# Varying a minibinder against an MmcQ-like protein

The target is an MmcQ-like protein from Deinococcaceae.

Target sequence: MQSVTELRAACAVLPQTQETFPFDASTLVFKAGGKMYALTDIHGDPLTVSLKVQPEYGQELRAAYPAIQPSYHLNKRHWVTLILDGSVPDPLVNELLTGSHALVIRGLTRSAREELGL

Starting binder sequence: MSEEEREKAIFKAKFDEFKELAYRLGYEDLSRKASMVFAYVLFTDDAEELFEHLDREVERKGSGAEELRNMLRELRDLAFKVKRLERERFAEEQ

Every structure here is computed, and every binding outcome is inferred from those structures rather than measured.

## Step 1: Y40S and F90E

The Y40S, F90E variant is predicted to bind more tightly than its parent, the starting design. On binder helix 2, Y40 lies against target M36, L39 and W79, whereas the much smaller serine meets target H73 and L74. On helix 4, F90 only grazes the target, but glutamate forms a salt bridge with target K35 and contacts T109. Relief of crowding, the new charge pair or both could account for the gain. The variant becomes the parent.

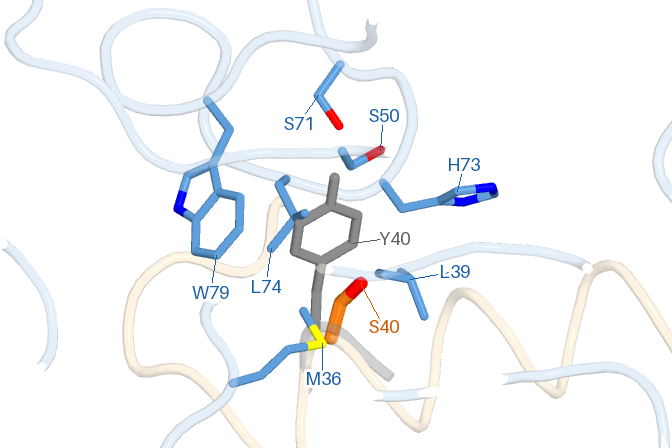
Y40S near target M36, L39, H73, L74 and W79, with the old side chain gray, the new one orange and target residues blue. Throughout, dashed lines are the polar contacts of just the one model drawn; the discussion ignores those that don't recur across predictions.

## Step 2: R32D and M36R

R32D and M36R, both in helix 2, make a binder that is expected to be poorer than the parent. Binder R32 pairs with target D41; aspartate gives up that salt bridge and puts a negative charge near target D24, which probably repels it. Arginine at binder position 36 keeps the methionine's contacts with target L39 and H73 but loses T40. The parent stays.

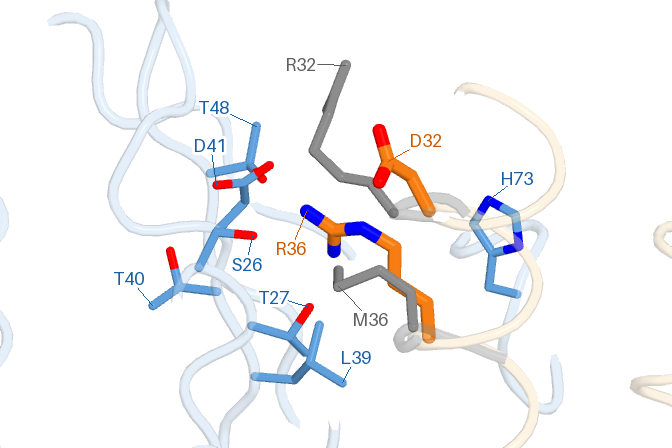
R32D and M36R with target L39, T40, D41 and H73.

## Step 3: K19I and H53W

With K19I and H53W, the binder's predicted hold loosens sharply. In the parent, K19 on helix 1 hydrogen-bonds to the backbone of target F23, and H53 on helix 3 to target Y72. An isoleucine side chain cannot donate a hydrogen bond, and tryptophan may be too bulky. The variant cannot be placed reliably on the target, however, so these reasons are conjecture. Both changes are dropped.

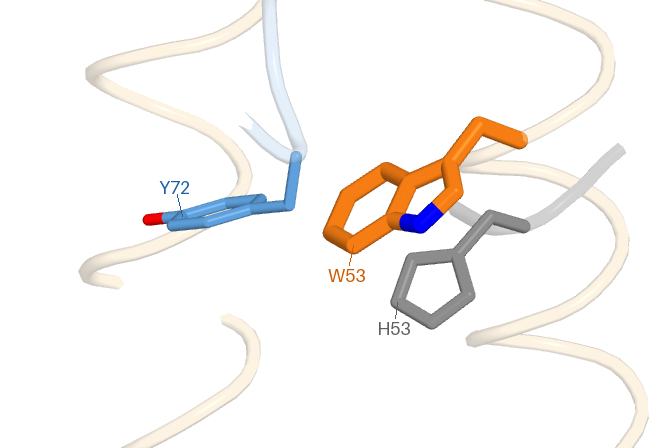
H53W beside target Y72.

## Step 4: K8Y and H53F

K8Y with H53F is a computed improvement on the parent. On helix 1, K8 has no lasting partner, while tyrosine brushes target P22 and F23. Binder F53 still rests against target Y72, without the histidine's hydrogen bond. Elsewhere, binder S40 gains a hydrogen bond to the backbone of target H73. This step cannot assign the credit to either change, and both are carried forward.

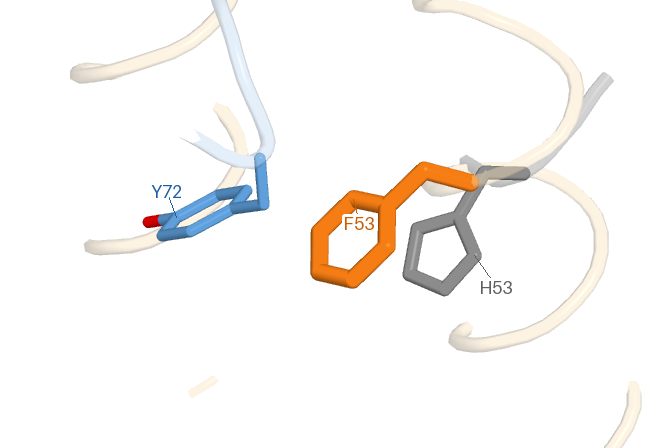
H53F beside target Y72.

## Step 5: V37F and E90W

For V37F and E90W, the predicted verdict is unfavorable. On helix 2, phenylalanine lies against target Y72 and H73, where valine only skims H73. Tryptophan reaches target G33, G34 and L116 but forfeits the salt bridge from binder E90 to target K35. The added aromatic surface apparently does not repay the lost interactions, and the parent is retained.

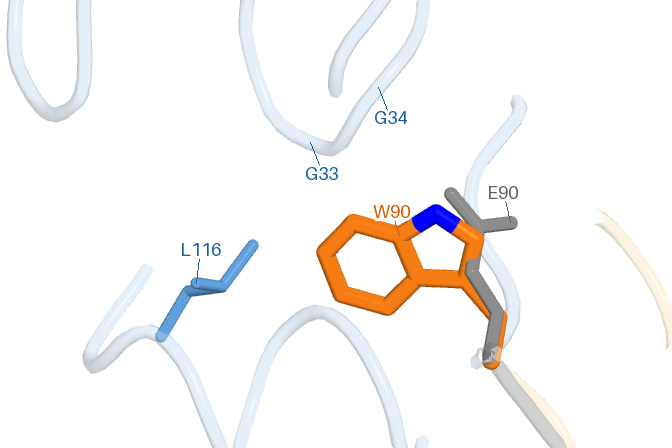
E90W with target G33, G34 and L116, the old binder overlaid on the new pose.

## Step 6: V37L

V37L alone moves predicted binding downward. Leucine contacts target Y72 and H73, but binder S40 loses its packing against H73 and binder K19 its hydrogen bond to target F23. The same losses accompany V37F, suggesting that a larger residue here shifts how this parent sits. The change is not kept.

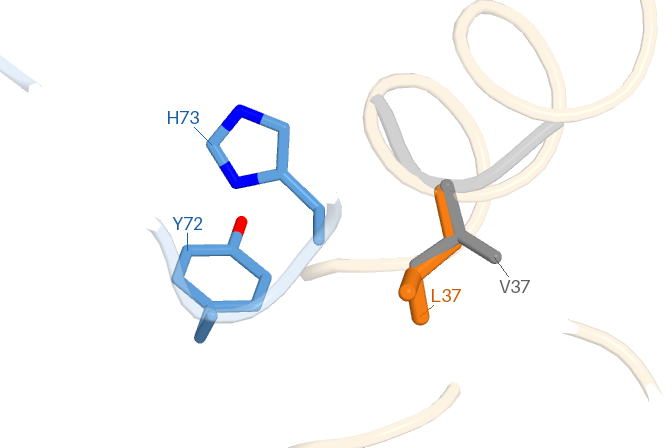
V37L with target Y72 and H73.

## Step 7: E86Y

The E86Y variant is predicted to bind less tightly than the parent. E86 on helix 4 forms a salt bridge with target K35, while the uncharged tyrosine finds no consistent partner. That lysine appears to reward an acid here even with binder E90 already engaging it. E86 stays.

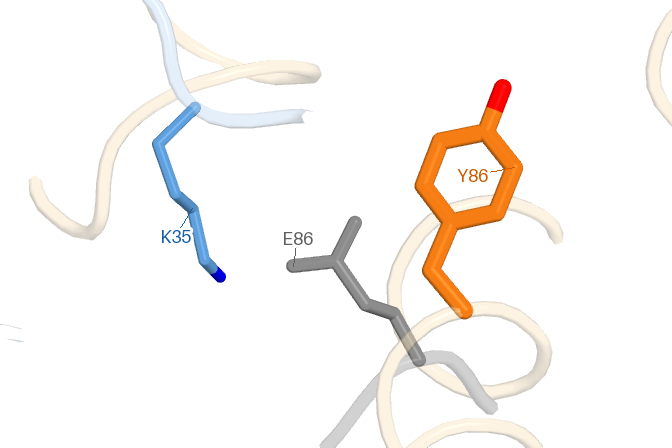
E86Y with target K35.

## Step 8: F38Y

F38Y, in helix 2, is expected to give a much poorer binder. Tyrosine keeps the contact with target F23 and adds P22, but binder F11 loses its contact with F23 and binder K19 its hydrogen bond there. The only addition is a hydroxyl, which may be hard to accommodate in this largely nonpolar cluster. The parent stands.

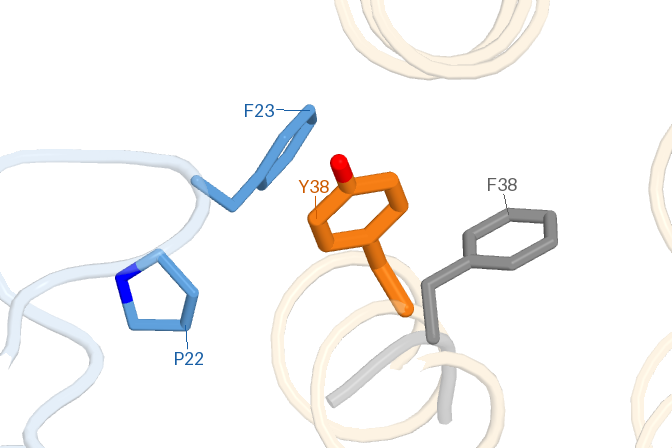
F38Y with target P22 and F23.

## Step 9: S35M and E93T

With S35M and E93T, the modelled hold loosens greatly. S35 on helix 2 hydrogen-bonds to target D24 and touches T27; methionine lies against target F23 and D24 without that bond. Position 93 on helix 4 makes only glancing contact before and after, so S35M is the likelier cause, though it is not tested alone. Neither change is kept.

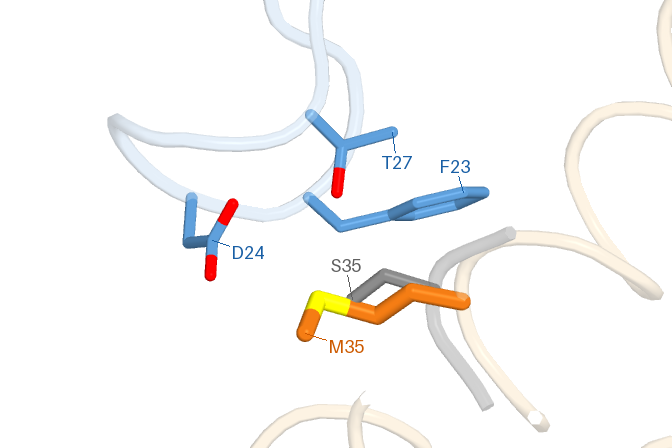
S35M with target F23, D24 and T27.

## Step 10: K12Y and M36I

K12Y with M36I is a large predicted regression. In the parent, K12 on helix 1 just reaches target P22, and binder M36 rests on target L39 and H73. Branched isoleucine might fit poorly where flexible methionine lies, but the variant has no dependable bound structure from which to read a cause. The parent remains.

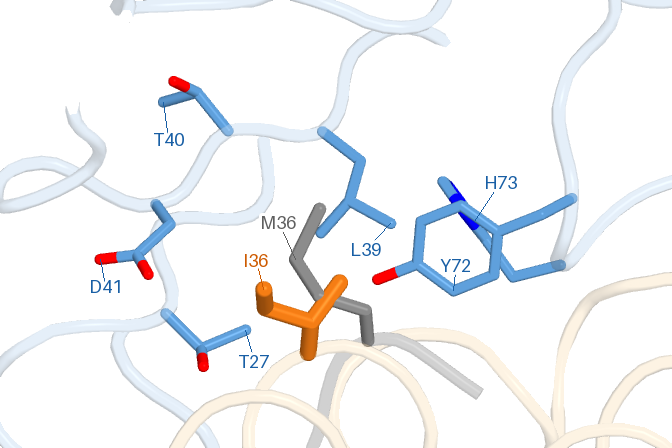
M36I with target T27, L39, T40 and H73, the variant overlaid on the parent's pose.

## Step 11: S40I and D46L

For S40I and D46L, the computed verdict is strongly unfavorable. The parent's S40 hydrogen-bonds to the backbone of target H73. Its D46, in the loop after helix 2, forms a salt bridge with target K52 and a hydrogen bond with W79. Nonpolar side chains can make none of these bonds, which may be why no trustworthy bound arrangement emerges. Both changes are discarded.

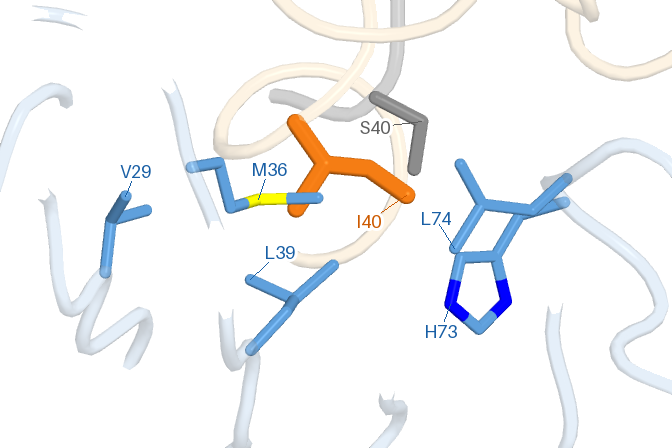
S40I with target M36, L39, H73 and L74, the variant overlaid on the parent's pose.

## Step 12: K19Y and F38I

K19Y and F38I send predicted binding downward. Binder position 19 trades its hydrogen bond with the backbone of target F23 for one with D24, while isoleucine still touches F23. Farther away, binder D46 loses its salt bridge with target K52, so the cost may lie in a wider shift of the interface. The parent is kept.

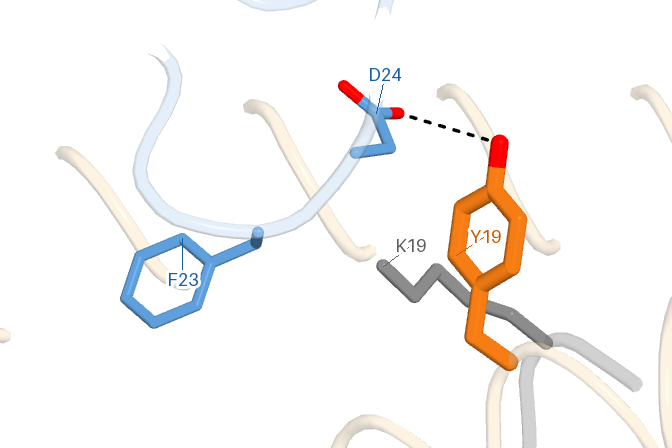
K19Y with target F23 and D24.

## Step 13: S31I and V37L

The S31I, V37L variant is predicted to bind more tightly than the parent. On helix 2, S31 makes no regular contact, whereas the longer isoleucine reaches target D24. Leucine sits against target H73, and binder E48 gains a backbone hydrogen bond with that histidine. Since V37L alone fares worse on the same parent, S31I makes the difference, by itself or in cooperation with the leucine. Both are carried forward.

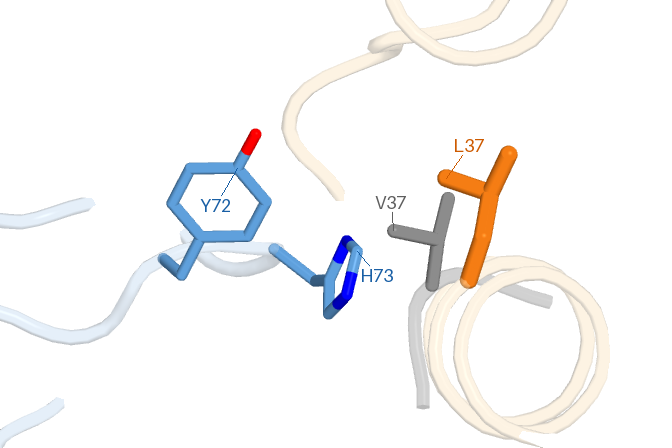
V37L with target Y72 and H73.

## Step 14: S35W and E48L

S35W and E48L give what is modelled as a far poorer binder. Tryptophan touches target F23 and T27, as serine does, but lacks the hydrogen bond to D24. In the binder's loop, L48 keeps contact with target N75 while losing L74 and the backbone bond to H73. Leucine has the same backbone groups as glutamate, so the loop has probably moved. Either change could be responsible, and neither is kept.

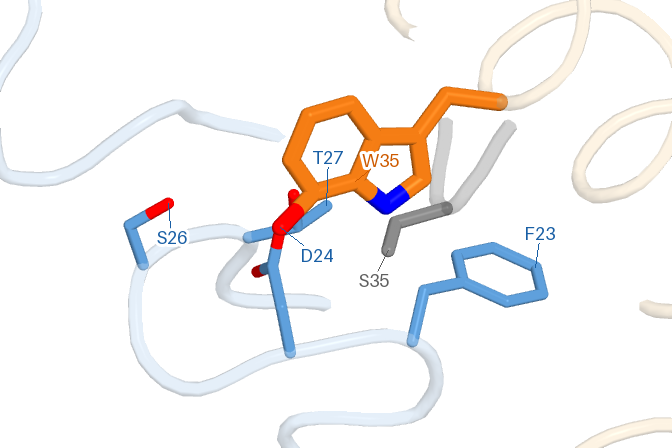
S35W with target F23, D24, S26 and T27.

## Step 15: F53H

With F53H, which restores the starting residue, the predicted hold tightens. Histidine touches target Y72 more lightly than phenylalanine does, and binder M36 regains contact with target H73. These small differences do not clearly explain the gain. The result does suggest that step 4 owes its improvement to K8Y, although the background now differs. This variant becomes the parent.

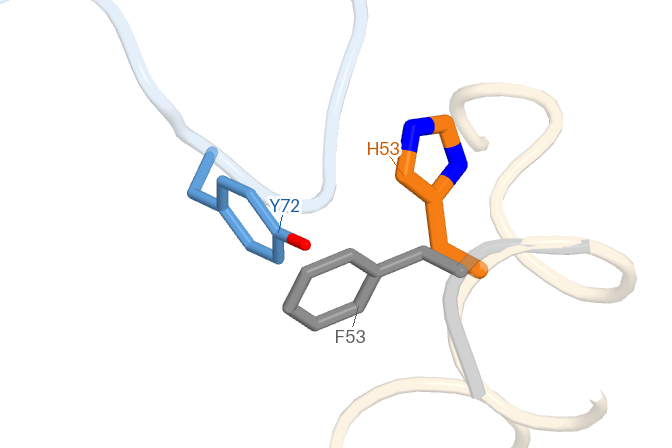
F53H beside target Y72.

## Step 16: S35N and D46H

S35N with D46H is a steep computed regression. Asparagine preserves the hydrogen bond to target D24, though binder I31 loses touch with that residue. Histidine retains none of the aspartate's links to target K52, N75 and W79. Losing this anchor is the more plausible cause and agrees with step 11, but neither step isolates it. The parent stays.

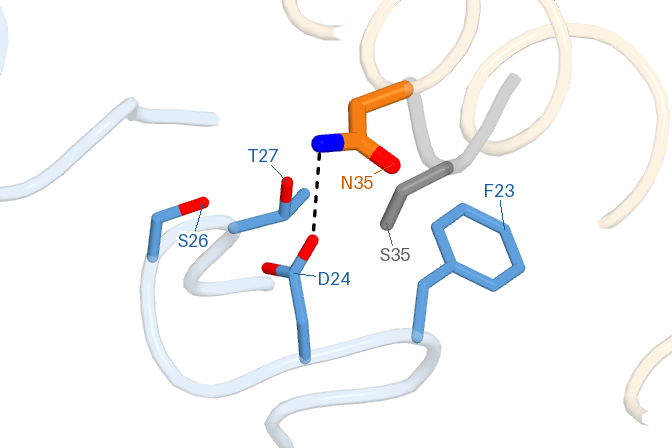
S35N with target F23, D24, S26 and T27.

## Step 17: Y8V and S40A

For Y8V and S40A, the predicted verdict is unfavorable. Binder Y8 now lies against target F23, a contact the shorter valine loses. Alanine keeps the serine's contact with target L74 and adds H73, while binder D45 loses its salt bridge with target K35. The missing aromatic ring may matter, but the two changes cannot be separated here. Neither is adopted.

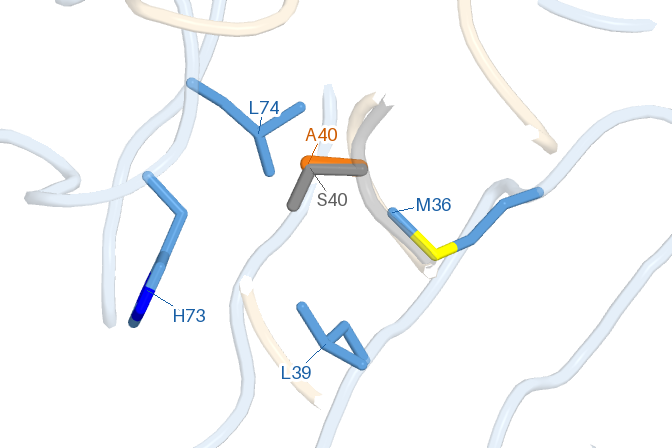
S40A with target M36, L39, H73 and L74.

## The resulting design

The best design is the variant from step 15, predicted to bind far better than the start. It carries K8Y, S31I, V37L, Y40S and F90E, with histidine back at position 53.

Final binder sequence: MSEEEREYAIFKAKFDEFKELAYRLGYEDLIRKASMLFASVLFTDDAEELFEHLDREVERKGSGAEELRNMLRELRDLAFKVKRLEREREAEEQ

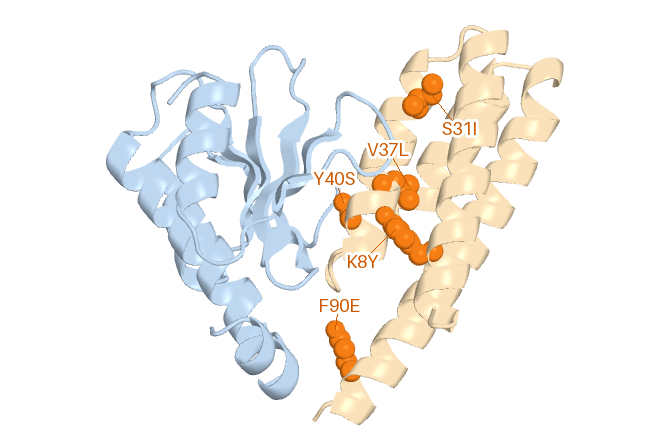
The final complex, with the target pale blue, the binder pale orange and the side chains that differ from the start as orange spheres.

## What this target wants from a binder

Around target F23, the predictions favor aromatic and nonpolar side chains, supplied by binder Y8, F11, F15, L42 and F43, with K19 bonding to the target backbone. At target D24 they favor binder I31 and a small hydrogen-bonding residue, S35. Binder F43 and T44 cover target M36, and a small S40 sits beside target L74.

They also favor matched charges: binder R32 against target D41, binder D46 against target K52, and binder D45, E86 and E90 around target K35. The binder's loop adds backbone hydrogen bonds from D46 and E48 to target N75 and H73.

The single changes they disfavor are F38Y, E86Y, and V37L without I31. Paired changes, which are less conclusive, argue against enlarging binder S35 or S40, replacing binder K19 or M36, and removing the charge of binder R32, D46 or E90. Added contact does not by itself improve predicted binding, since a larger side chain often gains its neighbors at the expense of an existing hydrogen bond or salt bridge.